Mutational analysis of an antibody Fv designed against a Bordetella DUF1508 domain-containing protein

Target, the DUF1508 domain-containing protein from Bordetella: MGEAETDWRQADDYYWAGAPGWTICRVWVGGAYRYELWHTRDGVGRMVGSRASFQGAVALFEQQAKG

Starting Fv: VH: QVQLVQSGAEVKKPGSSVKVSCKASGGTLKDYIISWVRQAPGQGLEWMGWILLKLRLANYAQKFQGRVIITADESSNTAYMELNSLKSEDTAVYYCAKDLHPAGKGIPLSFNLILDIWGQGTMVTVSS VL: DIVLTQTPLSLPVSLGDQASISCRSSQSLLDSDGNNYLHWYLQKPGQSPKLLIYKASNRASGVPDRFSGSGSGTDFTLKISRVEAEDLGVYFCSQSYEYHIATFGAGTKLELK

Predicted structure:
């Protein structure tokens, strides 16, 4: 089937769910918001990275899918 | 006021597993980061991991990766910690604890952990 | 990894004494938001730990004002102005400057002479 564009569903004002096991959450860090990309597999969570914007976190996810 | 009540003491053989429960009352467990911390006899406190059920996220101390599984059930308002491949050095009191601030509305989400309310502890003894 | 070193490991006191417990961090715990992510817990004999002080100097709910926390960066102090019998136990410092994790000091046992 053609390329799948991951839809990020906002479940709360601080939380988005994407592809199975993928989450973006908005976190208060040192006086500013950051967007953390998480990947949970087999019950083990890993914070992949953080970015200054939601779109930055989505771009980080897309880099993971490409590699 | 939130309270955390844990399951009873267990005696286990090396190589087996244990699953400790932590039931919340007076609050909704899914709204809080729930940590697990252990204390070997006469020793200090060792953080093992946390769960935030609302976001379906869990995080583990590197030392316990591969041996610990932390879960939670919304309908029973209960968190669980399962430790596998038990060794004698796993003999300890295991505590659950909720973070000071709920996740979400009114307070920005933060993973600077501050353990507010603790359960009473569950003694797990591993001996041959 | 951040290491917390508590001194002394044992602190014998008489009731009514002032007590002072130190926690030193291998790295600064002062975050960009101006907060020090250093916390203090008391574990009384036979009980679970209880939060006393969070973010270096804030007393948790129900904690008497004889407890105070101070310090910034790498050096932190918990003081008890007049020790009472109910204050006996082990005091642990903890850091959560590192996001997603927590680390504890080895503890200071406050005990009667």
């Amino acid at each position: 089937m053609g390329e799948a564009e991951t839809d990020w569903r906002q479940a709360d004002d601080y939380y988005w769910a994407g592809a199975p096991g993928w989450t973006i959450c908005r976190v208060w860090v040192g006086g500013a918001y950051r967007y953390e990309l998480w990947h949970t597999r087999d019950g083990v969570g890993r914070m992949v990275g953080s970015r200054a914007s939601f779109q930055g976190a989505v771009a980080l996810f897309e880099q993971q899918a490409k590699g | 006021q939130v309270q955390l009540v844990q399951s009873g003491a267990e005696v286990k053989k090396p190589g087996s597993s244990v699953k400790v429960s932590c039931k919340a009352s007076g609050g909704t467990l899914k709204d809080y980061i729930i940590s697990w911390v252990r204390q070997a006899p006469g020793q200090g406190l060792e953080w093992m991991g946390w769960i935030l059920l609302k976001l379906r996220l869990a995080n583990y101390a590197q030392k316990f990766q591969g041996r610990v599984i932390i879960t939670a059930d919304e309908s029973s308002n209960t968190a669980y910690m399962e430790l596998n491949s038990l060794k004698s050095e796993d003999t300890a009191v295991y505590y659950c604890a909720k973070d000071l601030h709920p996740a979400g509305k009114g307070i920005p989400l933060s993973f600077n952990l501050i353990l507010d309310i603790w359960g009473q502890g569950t003694m797990v003894t591993v001996s041959s | 990894d951040i290491v917390l070193t508590q001194t002394p490991l044992s602190l014998p006191v008489s009731l009514g004494d002032q007590a002072s417990i130190s926690c030193r961090s291998s790295q600064s715990l002062l975050d960009s938001d101006g907060n020090n992510y250093l916390h203090w817990y008391l574990q009384k004999p036979g009980q679970s730990p209880k939060l006393l002080i969070y973010k270096a100097s804030n007393r948790a709910s129900g904690v008497p004002d004889r407890f105070s926390g101070s310090g910034s960066g790498t050096d932190f102090t918990l003081k008890i102005s007049r020790v009472e019998a109910e204050d006996l136990g082990v005091y642990f410092c903890s850091q959560s400057y590192e996001y997603h994790i927590a680390t504890f000091g080895a503890g200071t046992k406050l005990e009667l002479k």

The site consisted mainly of strand residues, including Tyr15, Thr23, Cys25 to Val29, Glu36, Trp38 and Met47, together with loop residues such as Tyr14, Gly30 and Gly31. Below, the prefixes H: and L: mark the binder's heavy and light chains, each numbered sequentially, and unprefixed residues belong to the target. All structures and binding outcomes came from computation, and none was measured.

In the starting design, CDR-H2 lay against Tyr14, Tyr15, Thr23, Cys25 and Trp38, while CDR-H3 reached Trp28, Val27 and Glu36. CDR-L1 met Gly30, and CDR-L3 contacted Val29, Glu36, Trp38 and Met47. This design served as the first lead, and each variant was built on and compared with the current lead.

The first variant changed H:lysine 105 to leucine, at a CDR-H3 position with no stable target contact. The mutation was predicted to be neutral and was not kept. Leucine also stayed clear of the target, which probably explained the indifference, although H:Pro108 gained a contact with Tyr33.

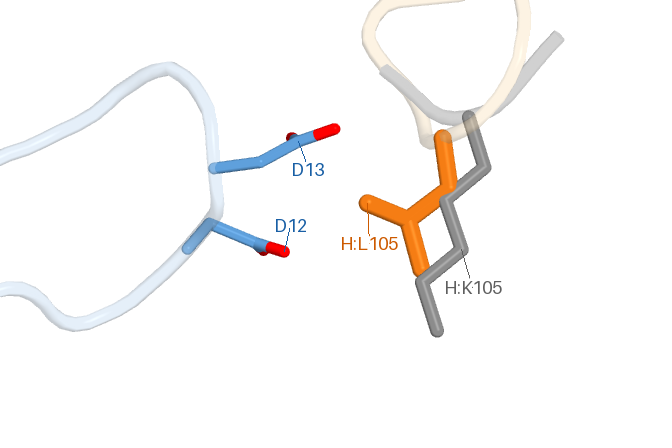
H:lysine 105 to leucine near Asp12 and Asp13, with the old side chain in gray, the new one in orange and target residues in blue. Here and below, any dashes link polar atoms that lie close in one sampled model; a bond that most other predictions lack is treated as absent in the text.

The next variant combined H:serine 110 to lysine in CDR-H3 with L:serine 32 to leucine in CDR-L1. H:Ser110 had grazed Val27 and Trp28, and L:Ser32 had grazed Gly30. Computed binding went down sharply, and no reliable complex was modelled. Both mutations enlarged a small residue close to the target, so crowding was plausible, but their effects could not be separated.

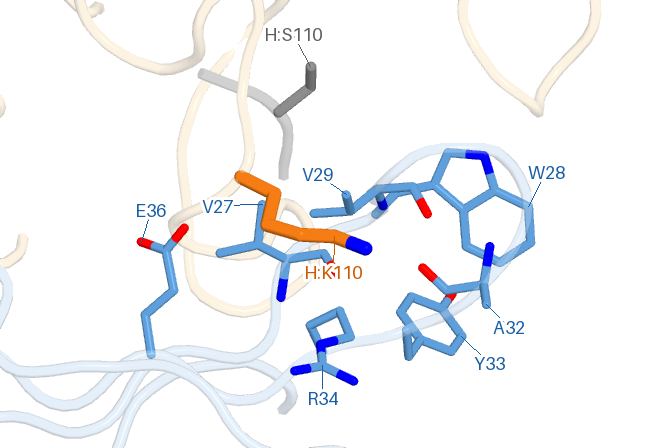
H:serine 110 to lysine, overlaid on the earlier design's pose, with Val27, Trp28, Val29 and Glu36.

In CDR-L1, L:aspartate 33 to valine replaced an acidic side chain that rested on Gly30. Predicted binding was improved, and this variant became the current lead. Valine packed against Gly31, L:Asp31 took up contact with Gly30, and H:Pro108 reached Tyr33. A glycine loop offers no positive side chain to a carboxylate, so a compact nonpolar residue was probably less costly to bury there.

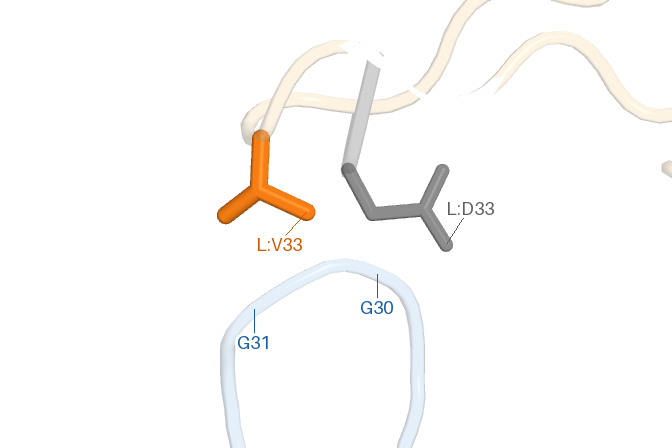
L:aspartate 33 to valine beside Gly30 and Gly31.

H:glycine 104 to phenylalanine, H:leucine 109 to tryptophan and L:histidine 100 to isoleucine were then made together. H:Gly104 had lightly touched Tyr14, while H:Leu109 had packed on Tyr14 and formed a main-chain hydrogen bond with Trp28. L:His100, in CDR-L3, had hydrogen-bonded to Glu36 and lain against Trp38 and Met47. The variant scored far below the lead and yielded no dependable pose. Added aromatic bulk in CDR-H3, removal of the polar partner of Glu36, or both could have been responsible.

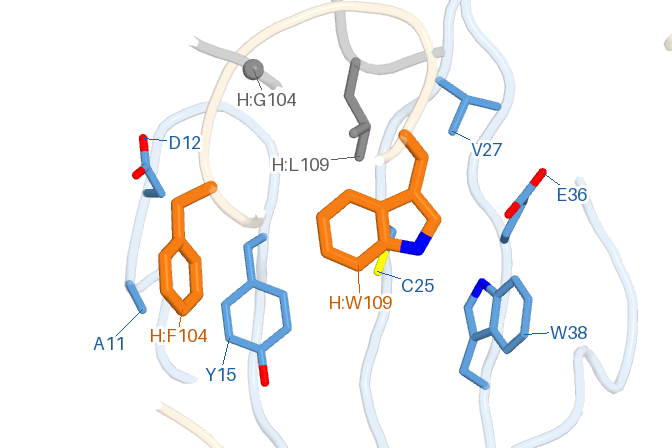
H:leucine 109 to tryptophan and H:glycine 104 to phenylalanine, with Tyr15, Cys25, Val27 and Trp38.

A light-chain variant paired L:serine 32 to asparagine with L:tyrosine 99 to methionine. In the current lead, the serine hydrogen-bonded to the Gly30 backbone, and the CDR-L3 tyrosine covered Val27 and Val29 and hydrogen-bonded to the Trp28 backbone. The pair was predicted to be beneficial and was carried forward. Asparagine only brushed Gly30, and methionine retained just the Val29 contact. Flexible methionine may have fitted that valine well, but the contacts did not explain the gain, and neither mutation was tested alone.

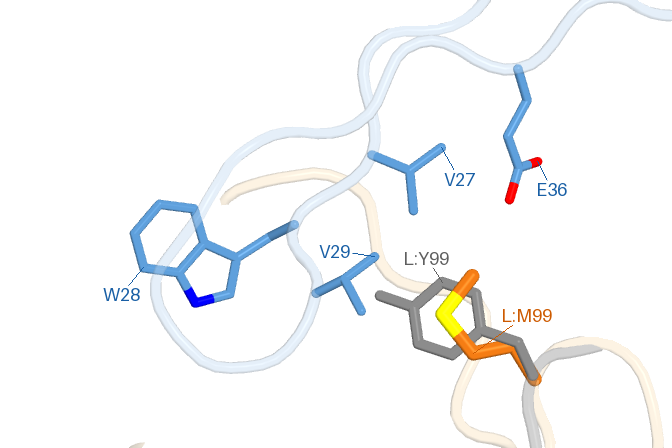
L:tyrosine 99 to methionine, with Val27, Trp28, Val29 and Glu36.

In CDR-H2, H:arginine 56 to histidine accompanied H:leucine 57 to arginine. The original arginine had made slight contact with Thr40, and the leucine had rested on Trp38. Predicted binding was greatly reduced. H:His56 skimmed Tyr15 and Thr40, H:Arg57 hydrogen-bonded to Thr23 and lay against Cys25 and Trp38, and H:Phe111 lost its packing on Glu36. Burying a charge on this largely nonpolar patch may have cost more than the hydrogen bond returned.

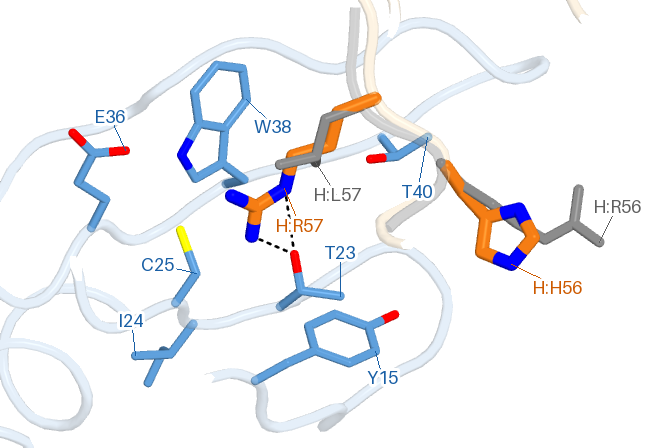
H:leucine 57 to arginine and H:arginine 56 to histidine, with Tyr15, Thr23, Cys25, Trp38 and Thr40.

Two leucines were exchanged next, H:leucine 55 to phenylalanine and H:leucine 109 to valine. Both had packed on Tyr14 and Cys25, and H:Leu55 also on Tyr15. Computed binding went down by a wide margin. Phenylalanine kept those neighbors and added a hydrogen bond from its backbone to Tyr15. Valine preserved the Trp28 backbone bond but no longer reached Cys25, while the H:Lys54 hydrogen bond to Tyr14 and the L:Asp31 contact with Gly30 disappeared. Shape, as well as hydrophobicity, appeared to matter around Cys25.

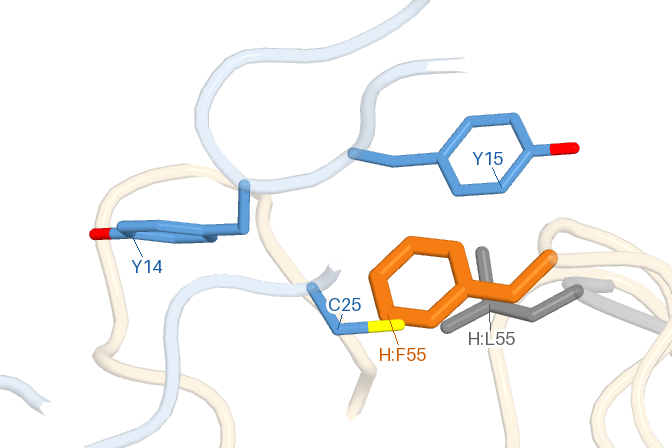
H:leucine 55 to phenylalanine among Tyr14, Tyr15 and Cys25.

H:serine 110 to arginine was examined alone, at the position bordering Val27 and Trp28. It was predicted to be strongly deleterious, and the complex could not be modelled with confidence. The loss was attributable to this one mutation, and suggested that a long, charged side chain was hard to accommodate next to the backbone pairing of H:Leu109 with Trp28.

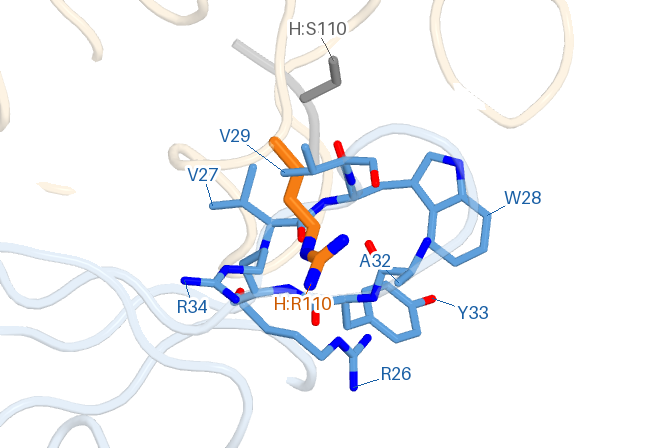
H:serine 110 to arginine, overlaid on the earlier design's pose, with Arg26, Val27, Trp28 and Val29.

Another variant joined H:phenylalanine 111 to isoleucine with L:valine 33 to isoleucine. The CDR-H3 phenylalanine had spanned Val27 and Glu36, and the valine now sat on Gly30. This combination was predicted to weaken binding substantially. L:Ile33 contacted both Gly30 and Gly31, and L:His100 added packing on Glu36, but H:Ile111 hardly reached Val27. Loss of the ring's coverage was the likelier cause, though it was not isolated.

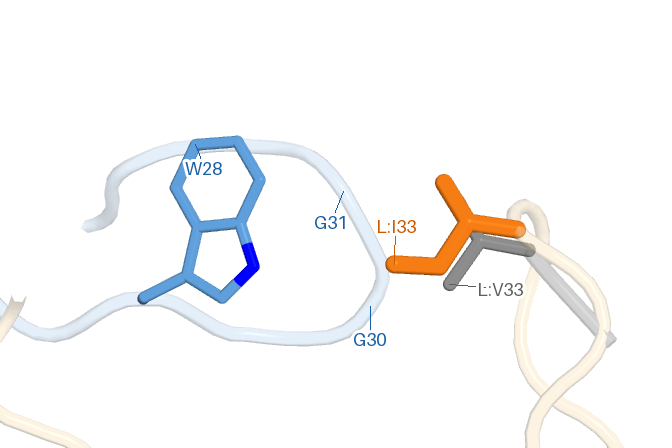
L:valine 33 to isoleucine, with Trp28, Gly30 and Gly31.

A heavy-chain variant carried H:leucine 55 to valine, H:leucine 57 to phenylalanine and H:phenylalanine 111 to tyrosine. The old residues had covered, respectively, the Tyr14, Tyr15 and Cys25 patch, Trp38, and Val27 with Glu36. It scored well below the current lead. H:Val55 retained only Tyr15, H:Phe57 spread over Thr23, Cys25 and Trp38, and H:Tyr111 added Val29 and a hydrogen bond to Glu36. The binder shifted, separating L:His100 from Trp38, L:Val33 from Gly30 and framework H:Tyr60 from Val44. The local gains seemingly came at the expense of the overall fit.

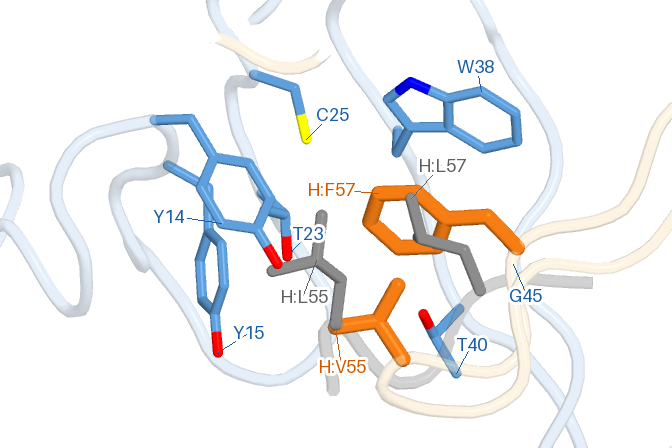
H:leucine 57 to phenylalanine and H:leucine 55 to valine, with Tyr14, Tyr15, Thr23, Cys25 and Trp38.

L:aspartate 31 to tyrosine altered a CDR-L1 residue that lay against Gly30. Predicted binding was markedly reduced. Tyrosine settled on Val29 instead and the pose moved, breaking the contacts of L:Val33 with Gly30, H:Phe111 with Glu36 and H:Tyr60 with Val44. The ring was probably too large to sit against the glycine loop as aspartate had.

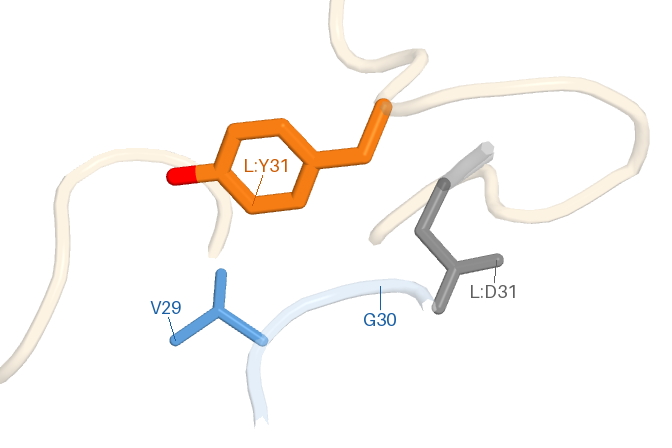
L:aspartate 31 to tyrosine beside Val29 and Gly30.

In CDR-H3, H:proline 108 to tryptophan replaced a residue packed against Trp28 and Tyr33. Predicted binding was essentially unchanged, and the lead was retained. Tryptophan kept both contacts and added Arg26, and in a shifted pose the backbones of H:Ile107 and H:Leu109 hydrogen-bonded to Arg26. H:Leu55 left Tyr14, H:Tyr60 left Val44 and H:Phe111 left Glu36, so gains and losses apparently balanced.

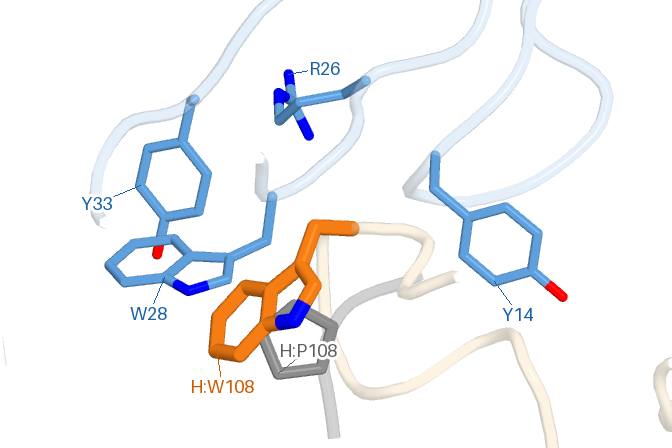
H:proline 108 to tryptophan, with Tyr14, Arg26, Trp28 and Tyr33.

The following variant combined H:leucine 57 to isoleucine, H:isoleucine 107 to glycine and H:proline 108 to valine. H:Leu57 had contacted Trp38, H:Pro108 had contacted Trp28 and Tyr33, and H:Ile107 had no lasting partner. Computed binding went up, and all three mutations entered the current lead. H:Ile57 stayed on Trp38, H:Val108 stayed on Trp28, and the H:Gly107 backbone hydrogen-bonded to Arg26. H:Phe111 gained Cys25, while H:Leu55 traded its Tyr14 contact for a hydrogen bond from its backbone to Thr23. A more flexible CDR-H3 may have settled closer to the strand, but no single mutation could be credited.

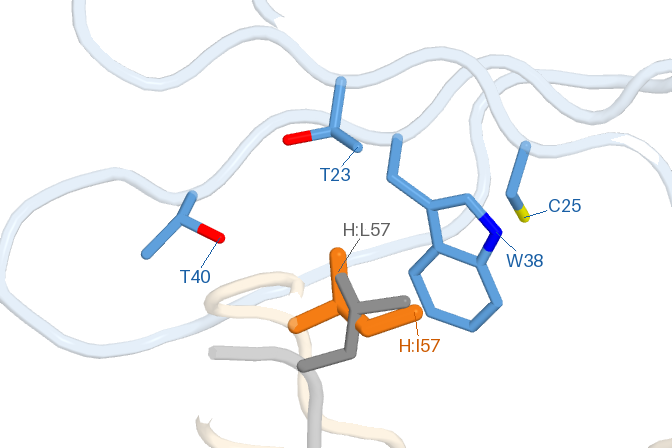
H:leucine 57 to isoleucine, with Thr23, Cys25, Trp38 and Thr40.

On this background, H:glycine 104 to proline was paired with H:serine 110 to arginine. The glycine had been in marginal contact with Tyr14, and the serine with Val27 and Trp28. The pair was predicted to be highly deleterious, and no credible pose emerged. Arginine alone had done the same in an earlier lead, so any further cost of stiffening the loop with proline remained unknown.

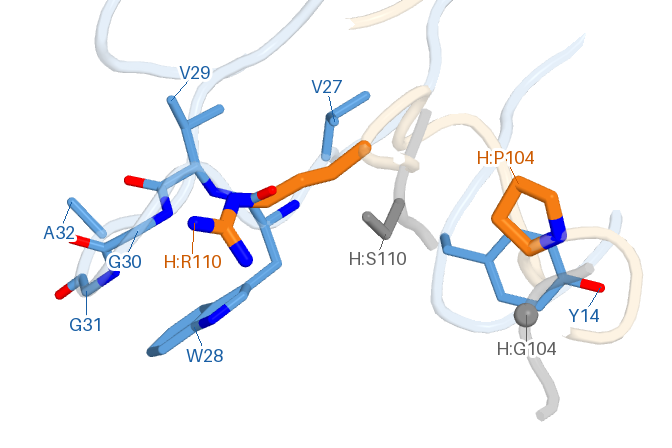
H:serine 110 to arginine and H:glycine 104 to proline, overlaid on the earlier design's pose, with Tyr14, Val27, Trp28 and Val29.

H:serine 110 to arginine was also combined with L:methionine 99 to proline, replacing the residues beside Val27 and Trp28 and on Val29, respectively. The variant scored below the lead, though less severely than the earlier arginine variants. Arginine lay on Trp28 and proline remained on Val29. CDR-H2 formed main-chain hydrogen bonds with Gly45 but lost its bond to Thr23, the H:Lys54 contact with Tyr15 and the H:Asn59 contact with Trp38. Arginine could thus be accommodated, apparently at a cost elsewhere. The contacts did not reveal why the penalty was smaller.

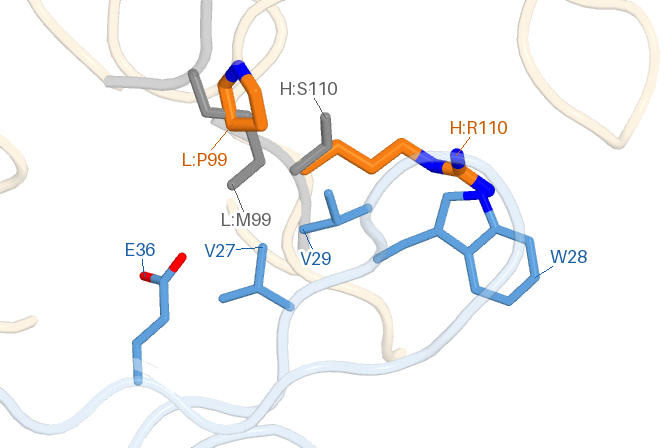
L:methionine 99 to proline and H:serine 110 to arginine, with Val27, Trp28, Val29 and Glu36.

A further variant placed H:serine 110 to arginine alongside H:asparagine 112 to aspartate. The serine had flanked Val27 and Trp28, whereas the asparagine had no persistent contact. Computed binding went down steeply. Arginine again rested on Trp28, and aspartate stayed off the target. The binder moved, gaining the Gly45 backbone bonds and a salt bridge from H:Lys54 to Asp12, but H:Leu55 lost Cys25 and its bond to Thr23. Making room for arginine had probably displaced CDR-H2.

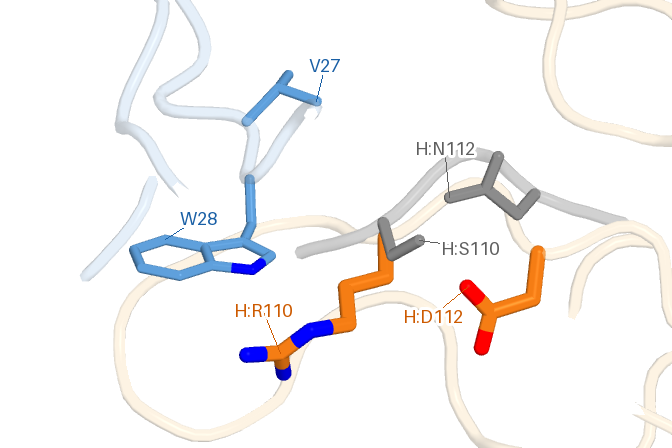
H:serine 110 to arginine and H:asparagine 112 to aspartate, with Val27 and Trp28.

H:leucine 55 to histidine was made with H:serine 110 to phenylalanine. The leucine had nestled against Tyr15, Thr23 and Cys25, and the serine had just touched Val27 and Trp28. Together they were predicted to weaken binding considerably. Phenylalanine packed on Trp28. Histidine contacted Tyr15 and hydrogen-bonded to Tyr14 but left Thr23 and Cys25, and H:Lys54 gave up both tyrosines for Asp12. Either a polar ring at H:55 or bulk at H:110, even uncharged, could have accounted for the loss.

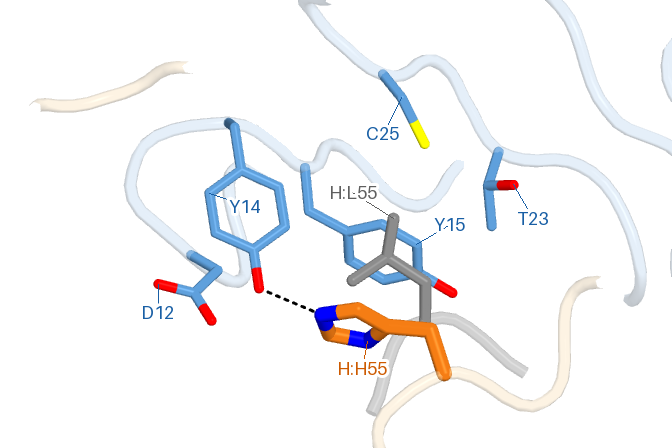
H:leucine 55 to histidine, with Asp12, Tyr14, Tyr15, Thr23 and Cys25.

H:lysine 54 to valine, H:glycine 107 to tyrosine and L:asparagine 32 to arginine were introduced together. The lysine had hydrogen-bonded to Tyr14 and packed on Tyr15, the glycine backbone had bonded to Arg26, and the asparagine had brushed Gly30. Predicted binding was sharply reduced. H:Val54 scarcely touched Tyr15, H:Tyr107 kept the Arg26 bond and reached Asp13, and L:Arg32 hydrogen-bonded to Gly30 and lay on Gly31. The pose shifted, taking H:Leu55 off Cys25 and H:Asn59 off Trp38. The new peripheral contacts seemingly did not compensate for the weaker CDR-H2 attachment.

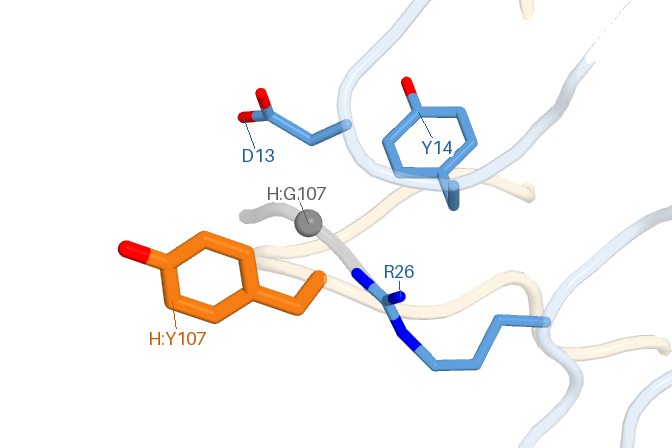
H:glycine 107 to tyrosine, with Asp13, Tyr14 and Arg26.

The best design overall was the lead carrying H:leucine 57 to isoleucine, H:isoleucine 107 to glycine, H:proline 108 to valine, L:serine 32 to asparagine, L:aspartate 33 to valine and L:tyrosine 99 to methionine. Its computed binding was far above that of the start, and its interface was modelled with confidence.

Final Fv: VH: QVQLVQSGAEVKKPGSSVKVSCKASGGTLKDYIISWVRQAPGQGLEWMGWILLKLRIANYAQKFQGRVIITADESSNTAYMELNSLKSEDTAVYYCAKDLHPAGKGGVLSFNLILDIWGQGTMVTVSS VL: DIVLTQTPLSLPVSLGDQASISCRSSQSLLDNVGNNYLHWYLQKPGQSPKLLIYKASNRASGVPDRFSGSGSGTDFTLKISRVEAEDLGVYFCSQSYEMHIATFGAGTKLELK

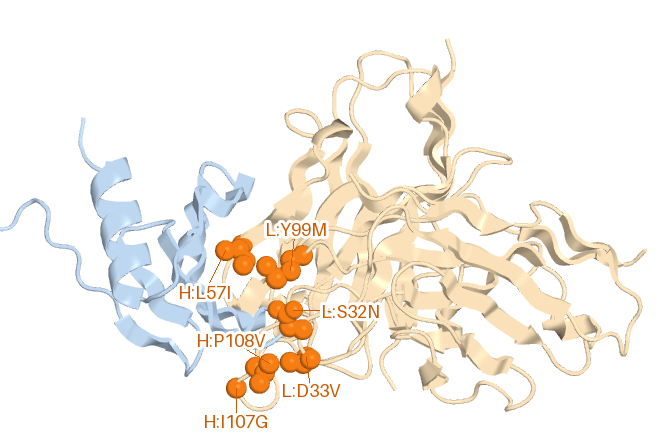
The final complex, with the target in pale blue, the binder in pale orange and side chains that differ from the start as orange spheres.

Overall, the predictions favored close nonpolar packing on the target's strands, supported by backbone hydrogen bonds to Thr23, Arg26, Trp28 and Thr40. H:Leu55, H:Leu109 and H:Phe111 converged on Cys25, and every variant replacing one of them scored far lower, although always with other mutations present. Trp38 was covered by H:Trp50, H:Asn59, L:His100 and a branched aliphatic residue at H:57. Polar side chains were retained where they had partners, namely H:Lys54 with Tyr14, L:His100 with Glu36 and H:Tyr60 with the Gly43 backbone.

Around the edges, the predictions favored valine at L:33 against the glycine loop, the one improvement traced to a single mutation. Methionine at L:99 on Val29, glycine at H:107 and valine at H:108 on Trp28 were favored as parts of combinations. The predictions argued against large side chains at H:110, tyrosine at L:31 and, less conclusively, a charge at H:57 or replacement of H:Gly104. New hydrogen bonds or salt bridges gave no net predicted benefit when they came with poorer packing around Cys25 and Trp38.